Researcher: The target is the bacterial transcriptional repressor NrdR: MHCPFCQNPDTKVIDTRISDDGHSIRRRRVCPKCSKRFTTVETSMLLVTKRSGGVEPFSRDKVISGVRKACQGRPVREEDLKLLGQKVEEDLRSRGLAEVTSDEVGKAILKPLRDLDVVAYLRFASVYQNFAGLEDFQSAIDGLRE

The starting minibinder is: MSEIEIVERGFRSIREELWDLMTPRERESFLIYRAMLLEVVREGSFTELDFRLLSKFFRLLRETVRARQ

Computed backbone of the complex, before any changes:
Amino acid sequence: MHCPFCQNPDTKVIDTRISDDGHSIRRRRVCPKCSKRFTTVETSMLLVTKRSGGVEPFSRDKVISGVRKACQGRPVREEDLKLLGQKVEEDLRSRGLAEVTSDEVGKAILKPLRDLDVVAYLRFASVYQNFAGLEDFQSAIDGLRE
Amino acid sequence: MSEIEIVERGFRSIREELWDLMTPRERESFLIYRAMLLEVVREGSFTELDFRLLSKFFRLLRETVRARQ
């Protein structure tokens, strides 16, 4: 790994930690040439193909941000949103694919969100799936019955 | 007009227009959604998005029921 400060190609690892969720490796590095320290993070590749055709890395924060909008006025705490984002990431990464569609990301949000707050679920599902018929509403409402 | 009155008037109007024409499943969906939204209003968490969703539900219900006539 090249030093980002002086471009020395031979930096040294001085500490390695695995994240609490097990999905990333964080390493502290020192450059023996300039003595500066920096941190790197290694994760498995997961890309999201957008409806527009663009490709971007999966972002837990983007998932949380989208769900937070659906939770406006609901008794949902920020820690609940963080846990939901973690559950969605774990689901998607468990599929063993390097790439998923944004529609697959949205589908992965539905069950954890329904379990968290059914009103936020209805708001999210209606916007994300653009309910076209009564059956879409009925399917979402059936979850309220159990 | 209060939020609870808006919800109740909307469901009452649809009931008067369509109830006898609804299937049992449509009647069930109607009752469950009404109960949920009244609870949302009582909790003070009813938003503009909920109003838009309710309006869309009424439109889709009306269209579905009337298409069978």

Modeller: All structures and outcomes here come from comparing computed models, and none is measured.

Researcher: The first candidate makes binder edits L31E, L38E and L49Q. Of these leucines, only Leu49 has a steady contact, against target Arg123. How does it fare?

Modeller: It ranks level with the start, which remains the running best. Gln49 keeps that packing and hydrogen-bonds to the Arg123 backbone, without evident benefit. Neither glutamate engages NrdR.

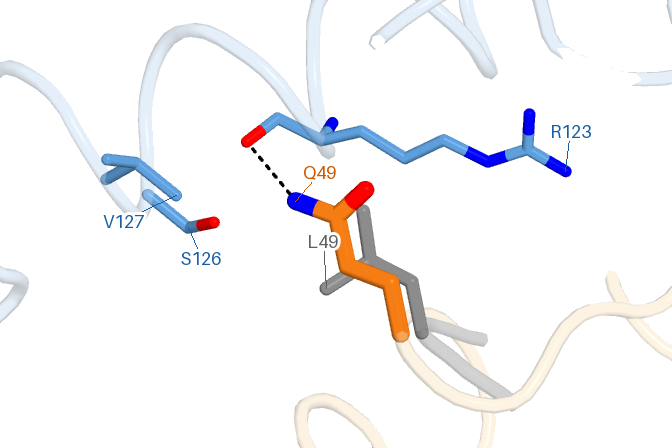
L49Q near target Arg123, Ser126 and Val127, with the old side chain gray, the new one orange and the target blue. Dashes in these pictures mark polar contacts in a single prediction; some don't hold up in repeat predictions, and the text doesn't count them.

Researcher: What about I32M, F57I and T64M? Ile32 rests on target Ile141, Leu144 and Arg145, Phe57 on Leu134 and Phe137, and Thr64 on Leu134.

Modeller: The modelled interaction gets far weaker. Met64 keeps its contact, but Met32 loses Arg145 and the smaller Ile57 loses Leu134. Thinner packing along the target's helix may be responsible.

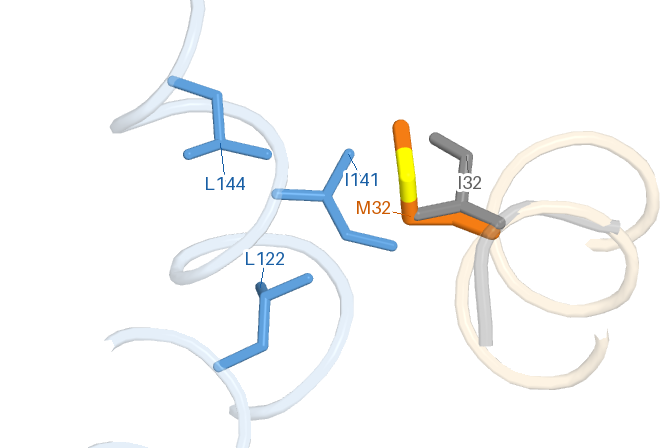
I32M near target Leu122, Ile141 and Leu144, with the old binder superimposed on the new pose.

Researcher: And I32V, T47I and L49Q? Ile32 and Leu49 sit as before, while loop residue Thr47 grazes target Gln72 and Arg123.

Modeller: This outperforms the start in silico and becomes the running best. Val32 keeps target Ile141 and Leu144, Gln49 bonds to the Arg123 backbone, and binder Ser29 gains a hydrogen bond to Gln138. Ile47 now packs against Gln72 and Arg123, whose side-chain carbons plausibly suit a nonpolar partner.

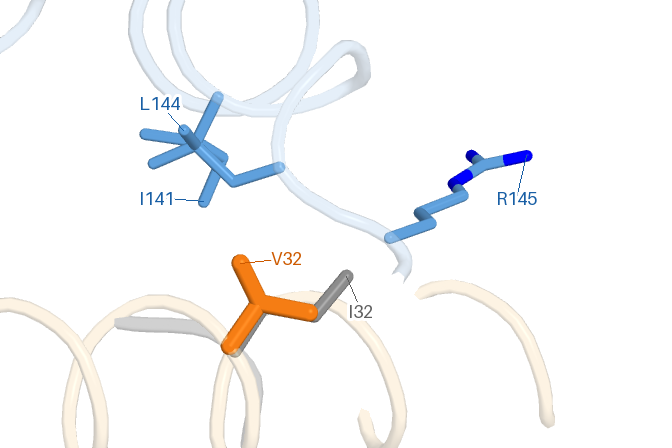
I32V near target Ile141, Leu144 and Arg145.

Researcher: Next come I47T and Q49L, reversing two of those edits, with L53M. Leu53 nestles against target Leu122, Arg123, Ser126 and Phe137.

Modeller: That brings a large predicted loss. Thr47 and Leu49 both leave Arg123, and Met53 leaves Phe137. The looser hold around Arg123 is a likely contributor.

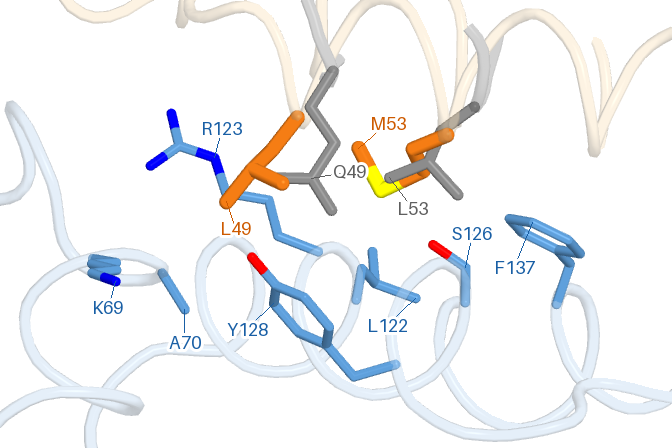
L53M and Q49L near target Leu122, Arg123, Ser126 and Phe137.

Researcher: How about M36L, K56I and F57H? Met36 touches target Val119, Leu122 and Leu144. Lys56 lies on Phe131 and Phe137, bonding to the Phe131 backbone, and Phe57 covers Leu134 and Phe137.

Modeller: It ranks worse. Leu36 touches only Val118 and Val119, Ile56 has no lasting contact, and His57 loses Leu134. The shorter side chains probably cover this hydrophobic surface less well, and isoleucine cannot replace lysine's hydrogen bond.

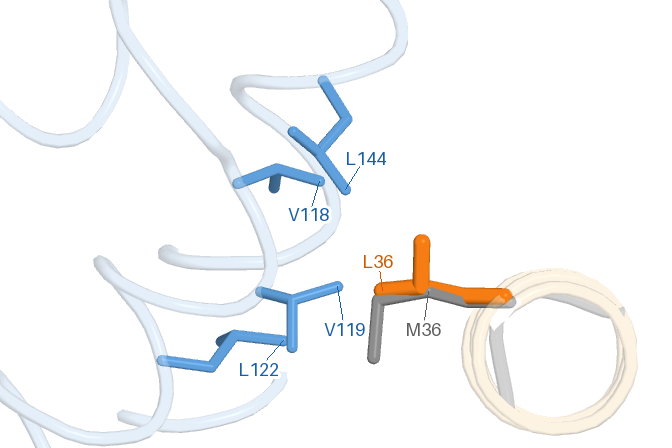
M36L near target Val118, Val119, Leu122 and Leu144.

Researcher: Consider S29T, L37R and T64R. Ser29 bonds to target Gln138, Leu37 has no steady partner, and Thr64 touches Leu134.

Modeller: The candidate is inferior by the score. Thr29 keeps the bond and adds packing, Arg64 adds a salt bridge to target Glu135, and Arg37 brushes Val119 and Leu122. Charge beside that nonpolar pair may be costly, but the contacts give no clear explanation.

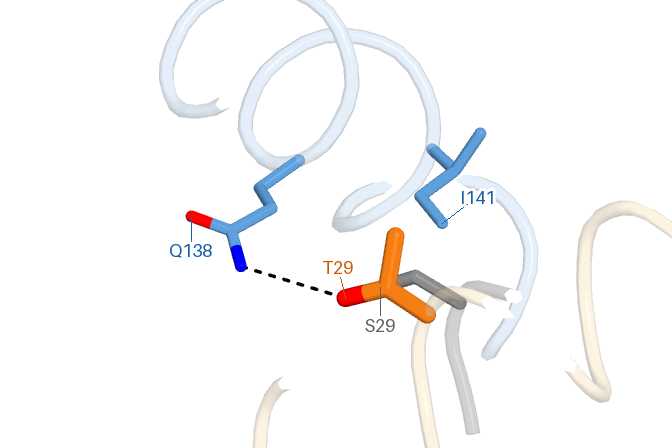
S29T near target Gln138 and Ile141.

Researcher: What of S29N, Y33L and F57L? Ser29 has its Gln138 bond, and both aromatic rings meet target Phe137, with Phe57 also on Leu134.

Modeller: The ranking hardly moves. Asn29 hydrogen-bonds to target Asp142, Arg145 and the Gln138 backbone, Leu33 shifts to Ile141, and Leu57 keeps only Phe137. The new bonds may offset the lost ring packing.

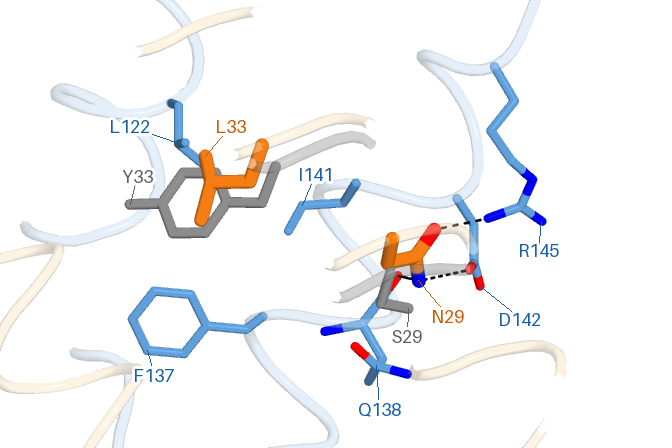
S29N and Y33L near target Phe137, Gln138, Ile141, Asp142 and Arg145.

Researcher: And I4E, S29T and V40T? Ile4 makes no steady contact, Ser29 bonds to target Gln138, and Val40 rests on Val119.

Modeller: It roughly ties with the running best. Glu4 stays unengaged, Thr29 trades the bond for packing on Gln138, and Thr40 only skims Arg74 and Val119. Firm packing from position 40 seems dispensable here.

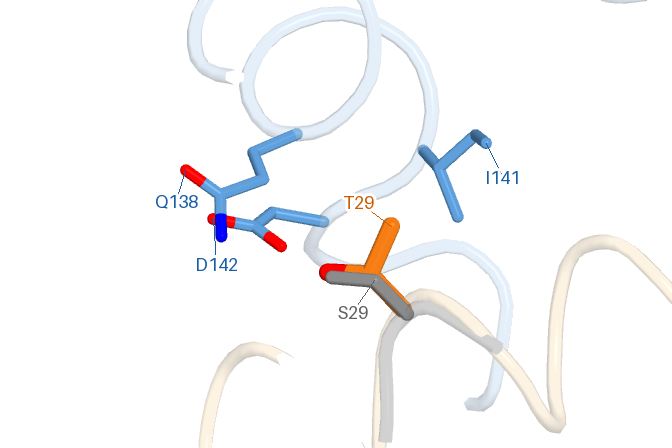
S29T near target Gln138, Ile141 and Asp142.

Researcher: Now Y33M, S45Q and F57L. Both rings lie as before, while loop residue Ser45 touches target Gly73 and bonds to Arg74 and, through backbone, Arg123.

Modeller: This underperforms in silico. Gln45 keeps those contacts and adds a bond to the Gly73 backbone, and Met33 stays on Phe137. However, Leu57 misses Leu134, and binder Val32 and Met36 leave Leu144. Poorer packing, this time without Asn29's bonds, may explain it.

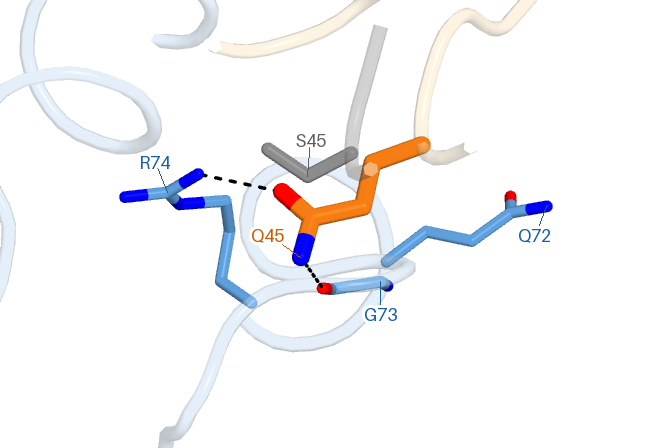
S45Q near target Gln72, Gly73 and Arg74.

Researcher: What happens with E26A, S45A and L53M? Glu26 touches target Leu134, Ser45 has its loop contacts, and Leu53 spans Leu122, Arg123, Ser126 and Phe137.

Modeller: There is little predicted change. Ala26 loses Leu134, Ala45 loses the Arg74 bond, and Met53 again leaves Phe137. Since methionine is tolerated here, the earlier large loss more likely came from reversing positions 47 and 49.

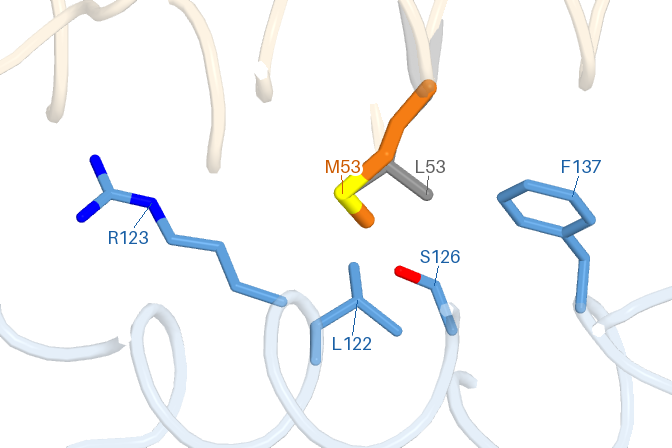
L53M near target Leu122, Arg123, Ser126 and Phe137.

Researcher: Take S29D, S45N and Q49D. Ser29 bonds to target Gln138, Ser45 to Arg74 and Arg123, and Gln49 to the Arg123 backbone.

Modeller: It ranks far worse. Asp29 gains a salt bridge with Arg145, but Asn45 loses Arg74 and Asp49 scarcely reaches Arg123. Alanine at 45 did without Arg74, so suspicion falls on Asp49, which is shorter and cannot donate glutamine's hydrogen bond.

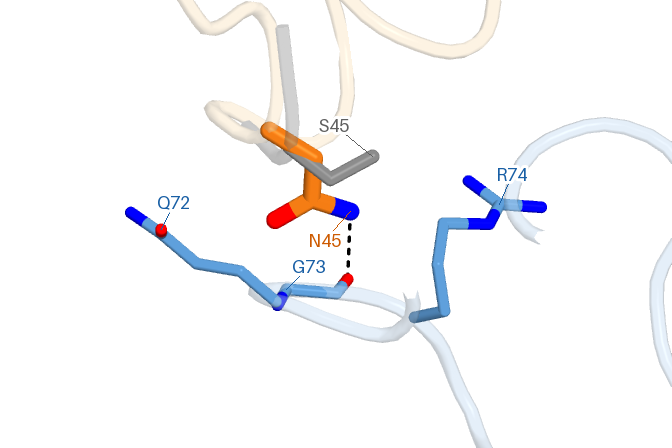
S45N near target Gln72, Gly73 and Arg74.

Researcher: And R25A, V32A and F57M? Arg25 lies on target Gln138 and pairs with Asp142, Val32 touches Ile141 and Leu144, and Phe57 covers Leu134 and Phe137.

Modeller: The modelled interaction gets weaker. Both alanines make only glancing contact, the salt bridge disappears, and Met57 loses Leu134. Lost charge pairing and lost packing could each contribute.

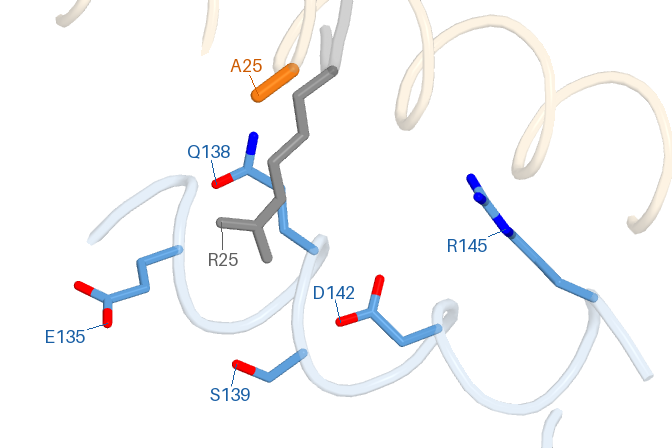
R25A near target Gln138, Asp142 and Arg145.

Researcher: How do V40A, Q49N and L53G compare? Val40 meets target Val119, Gln49 holds Arg123, and Leu53 sits between Leu122, Arg123, Ser126 and Phe137.

Modeller: They are far inferior by the score. All three replacements are left with faint contacts. Asn49 loses the Arg123 bond, while Gly53 probably leaves a cavity and may destabilize its helix.

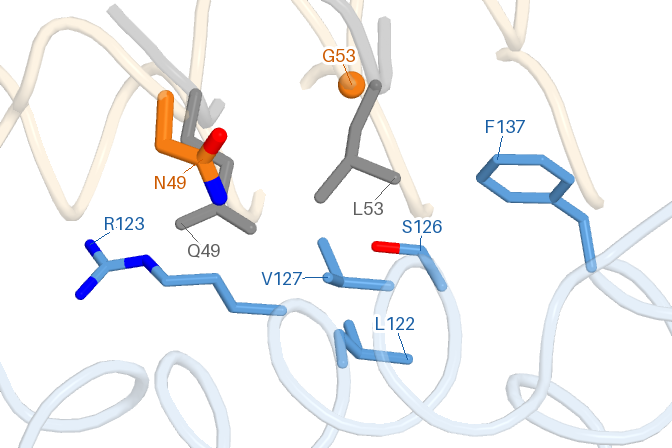
L53G and Q49N near target Leu122, Arg123, Ser126, Val127 and Phe137.

Researcher: What about E8L, S29T and E39T? Neither glutamate has a steady target contact, and Ser29 bonds to Gln138.

Modeller: A predicted gain makes this the running best. Thr29 packs against target Phe137, Gln138 and Ile141, Thr39 reaches Val119, and binder Tyr33 adds Ile141 and a bond to the Phe137 backbone. Leu8 stays unengaged. S29T brought no gain in earlier combinations, so the added packing probably depends on its companions.

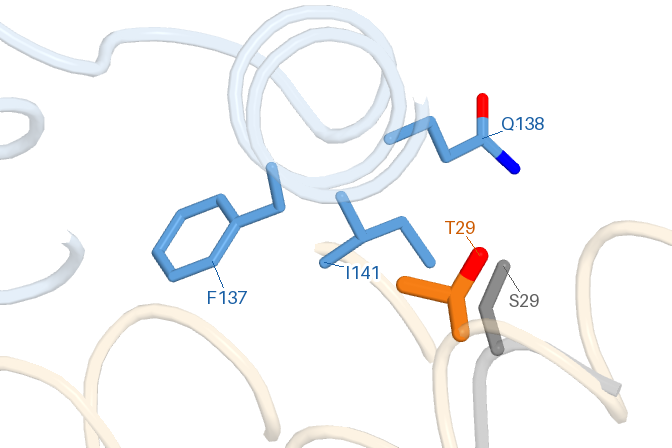
S29T near target Phe137, Gln138 and Ile141.

Researcher: From there, V32A, S45R and I47F? Val32 touches target Ile141, Ser45 meets Gly73, Arg74 and Arg123, and Ile47 lies on Gln72 and Arg123.

Modeller: The ranking is about the same. Ala32 keeps Ile141, Arg45 loses the hydrogen bonds, and Phe47 covers Gln72 and Gly73. Binder Gln49 switches its bonding from Arg123 to target Gln72 and the Lys69 backbone, perhaps compensating.

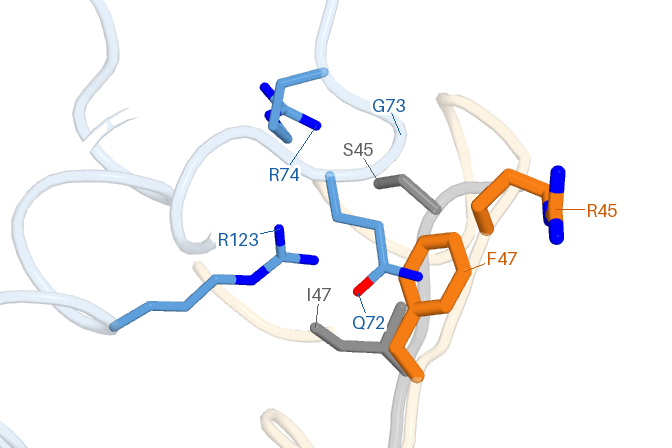
S45R and I47F near target Gln72, Gly73, Arg74 and Arg123.

Researcher: And E26V, E28A and E43D? Glu26 grazes target Leu134 and Gln138, while Glu28 pairs with Arg145 and Glu43 with Arg74.

Modeller: It underperforms the running best in silico. Val26 packs on Leu134 and Asp43 keeps its salt bridge, but Ala28 loses Arg145, and binder Leu60 and Leu61 slip off Leu134. Either loss could matter.

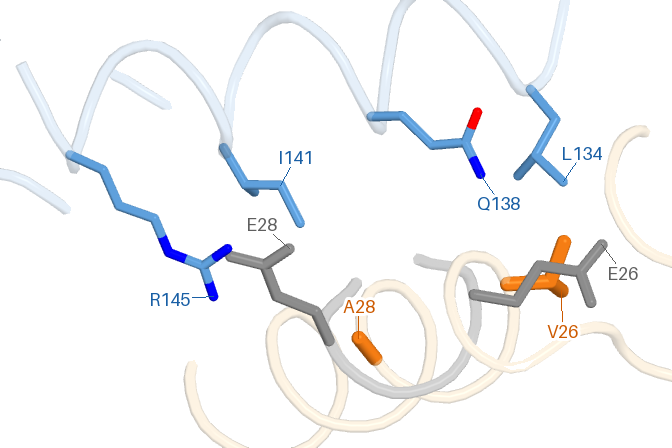
E26V and E28A near target Leu134, Gln138, Ile141 and Arg145.

Researcher: Which design is best overall?

Modeller: The one carrying E8L, S29T, I32V, E39T, T47I and L49Q, which ranks far better than the start and has a confidently predicted interface: MSEIEIVLRGFRSIREELWDLMTPRERETFLVYRAMLLTVVREGSFIEQDFRLLSKFFRLLRETVRARQ

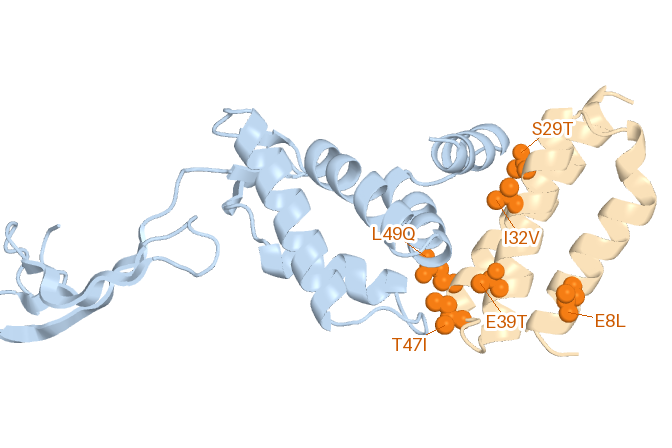
The final complex, with the target pale blue, the binder pale orange and changed side chains as orange spheres.

Researcher: What does NrdR want from a binder?

Modeller: The predictions favor broad nonpolar coverage, though grouped edits leave individual credit uncertain. Binder Tyr33, Phe57, Leu60 and leucine or methionine at 53 surround target Phe137, with Phe57 and Leu60 also covering Leu134. Thr29 and a small hydrophobic residue at 32 meet Ile141, while Met36 and Thr39 meet Val119.

Around target Arg123, they favor a bulky nonpolar residue at 47, glutamine at 49 and Asp50's salt bridge, whereas position 45 tolerates some variety. They also favor keeping binder Arg25, Glu28 and Glu43 opposite target Asp142, Arg145 and Arg74, and Lys56 bonded to the Phe131 backbone.

They disfavor shortening Gln49, removing the side chain at 53, and replacing Phe57, whose substitutes all lose Leu134. An added salt bridge does not guarantee a predicted gain.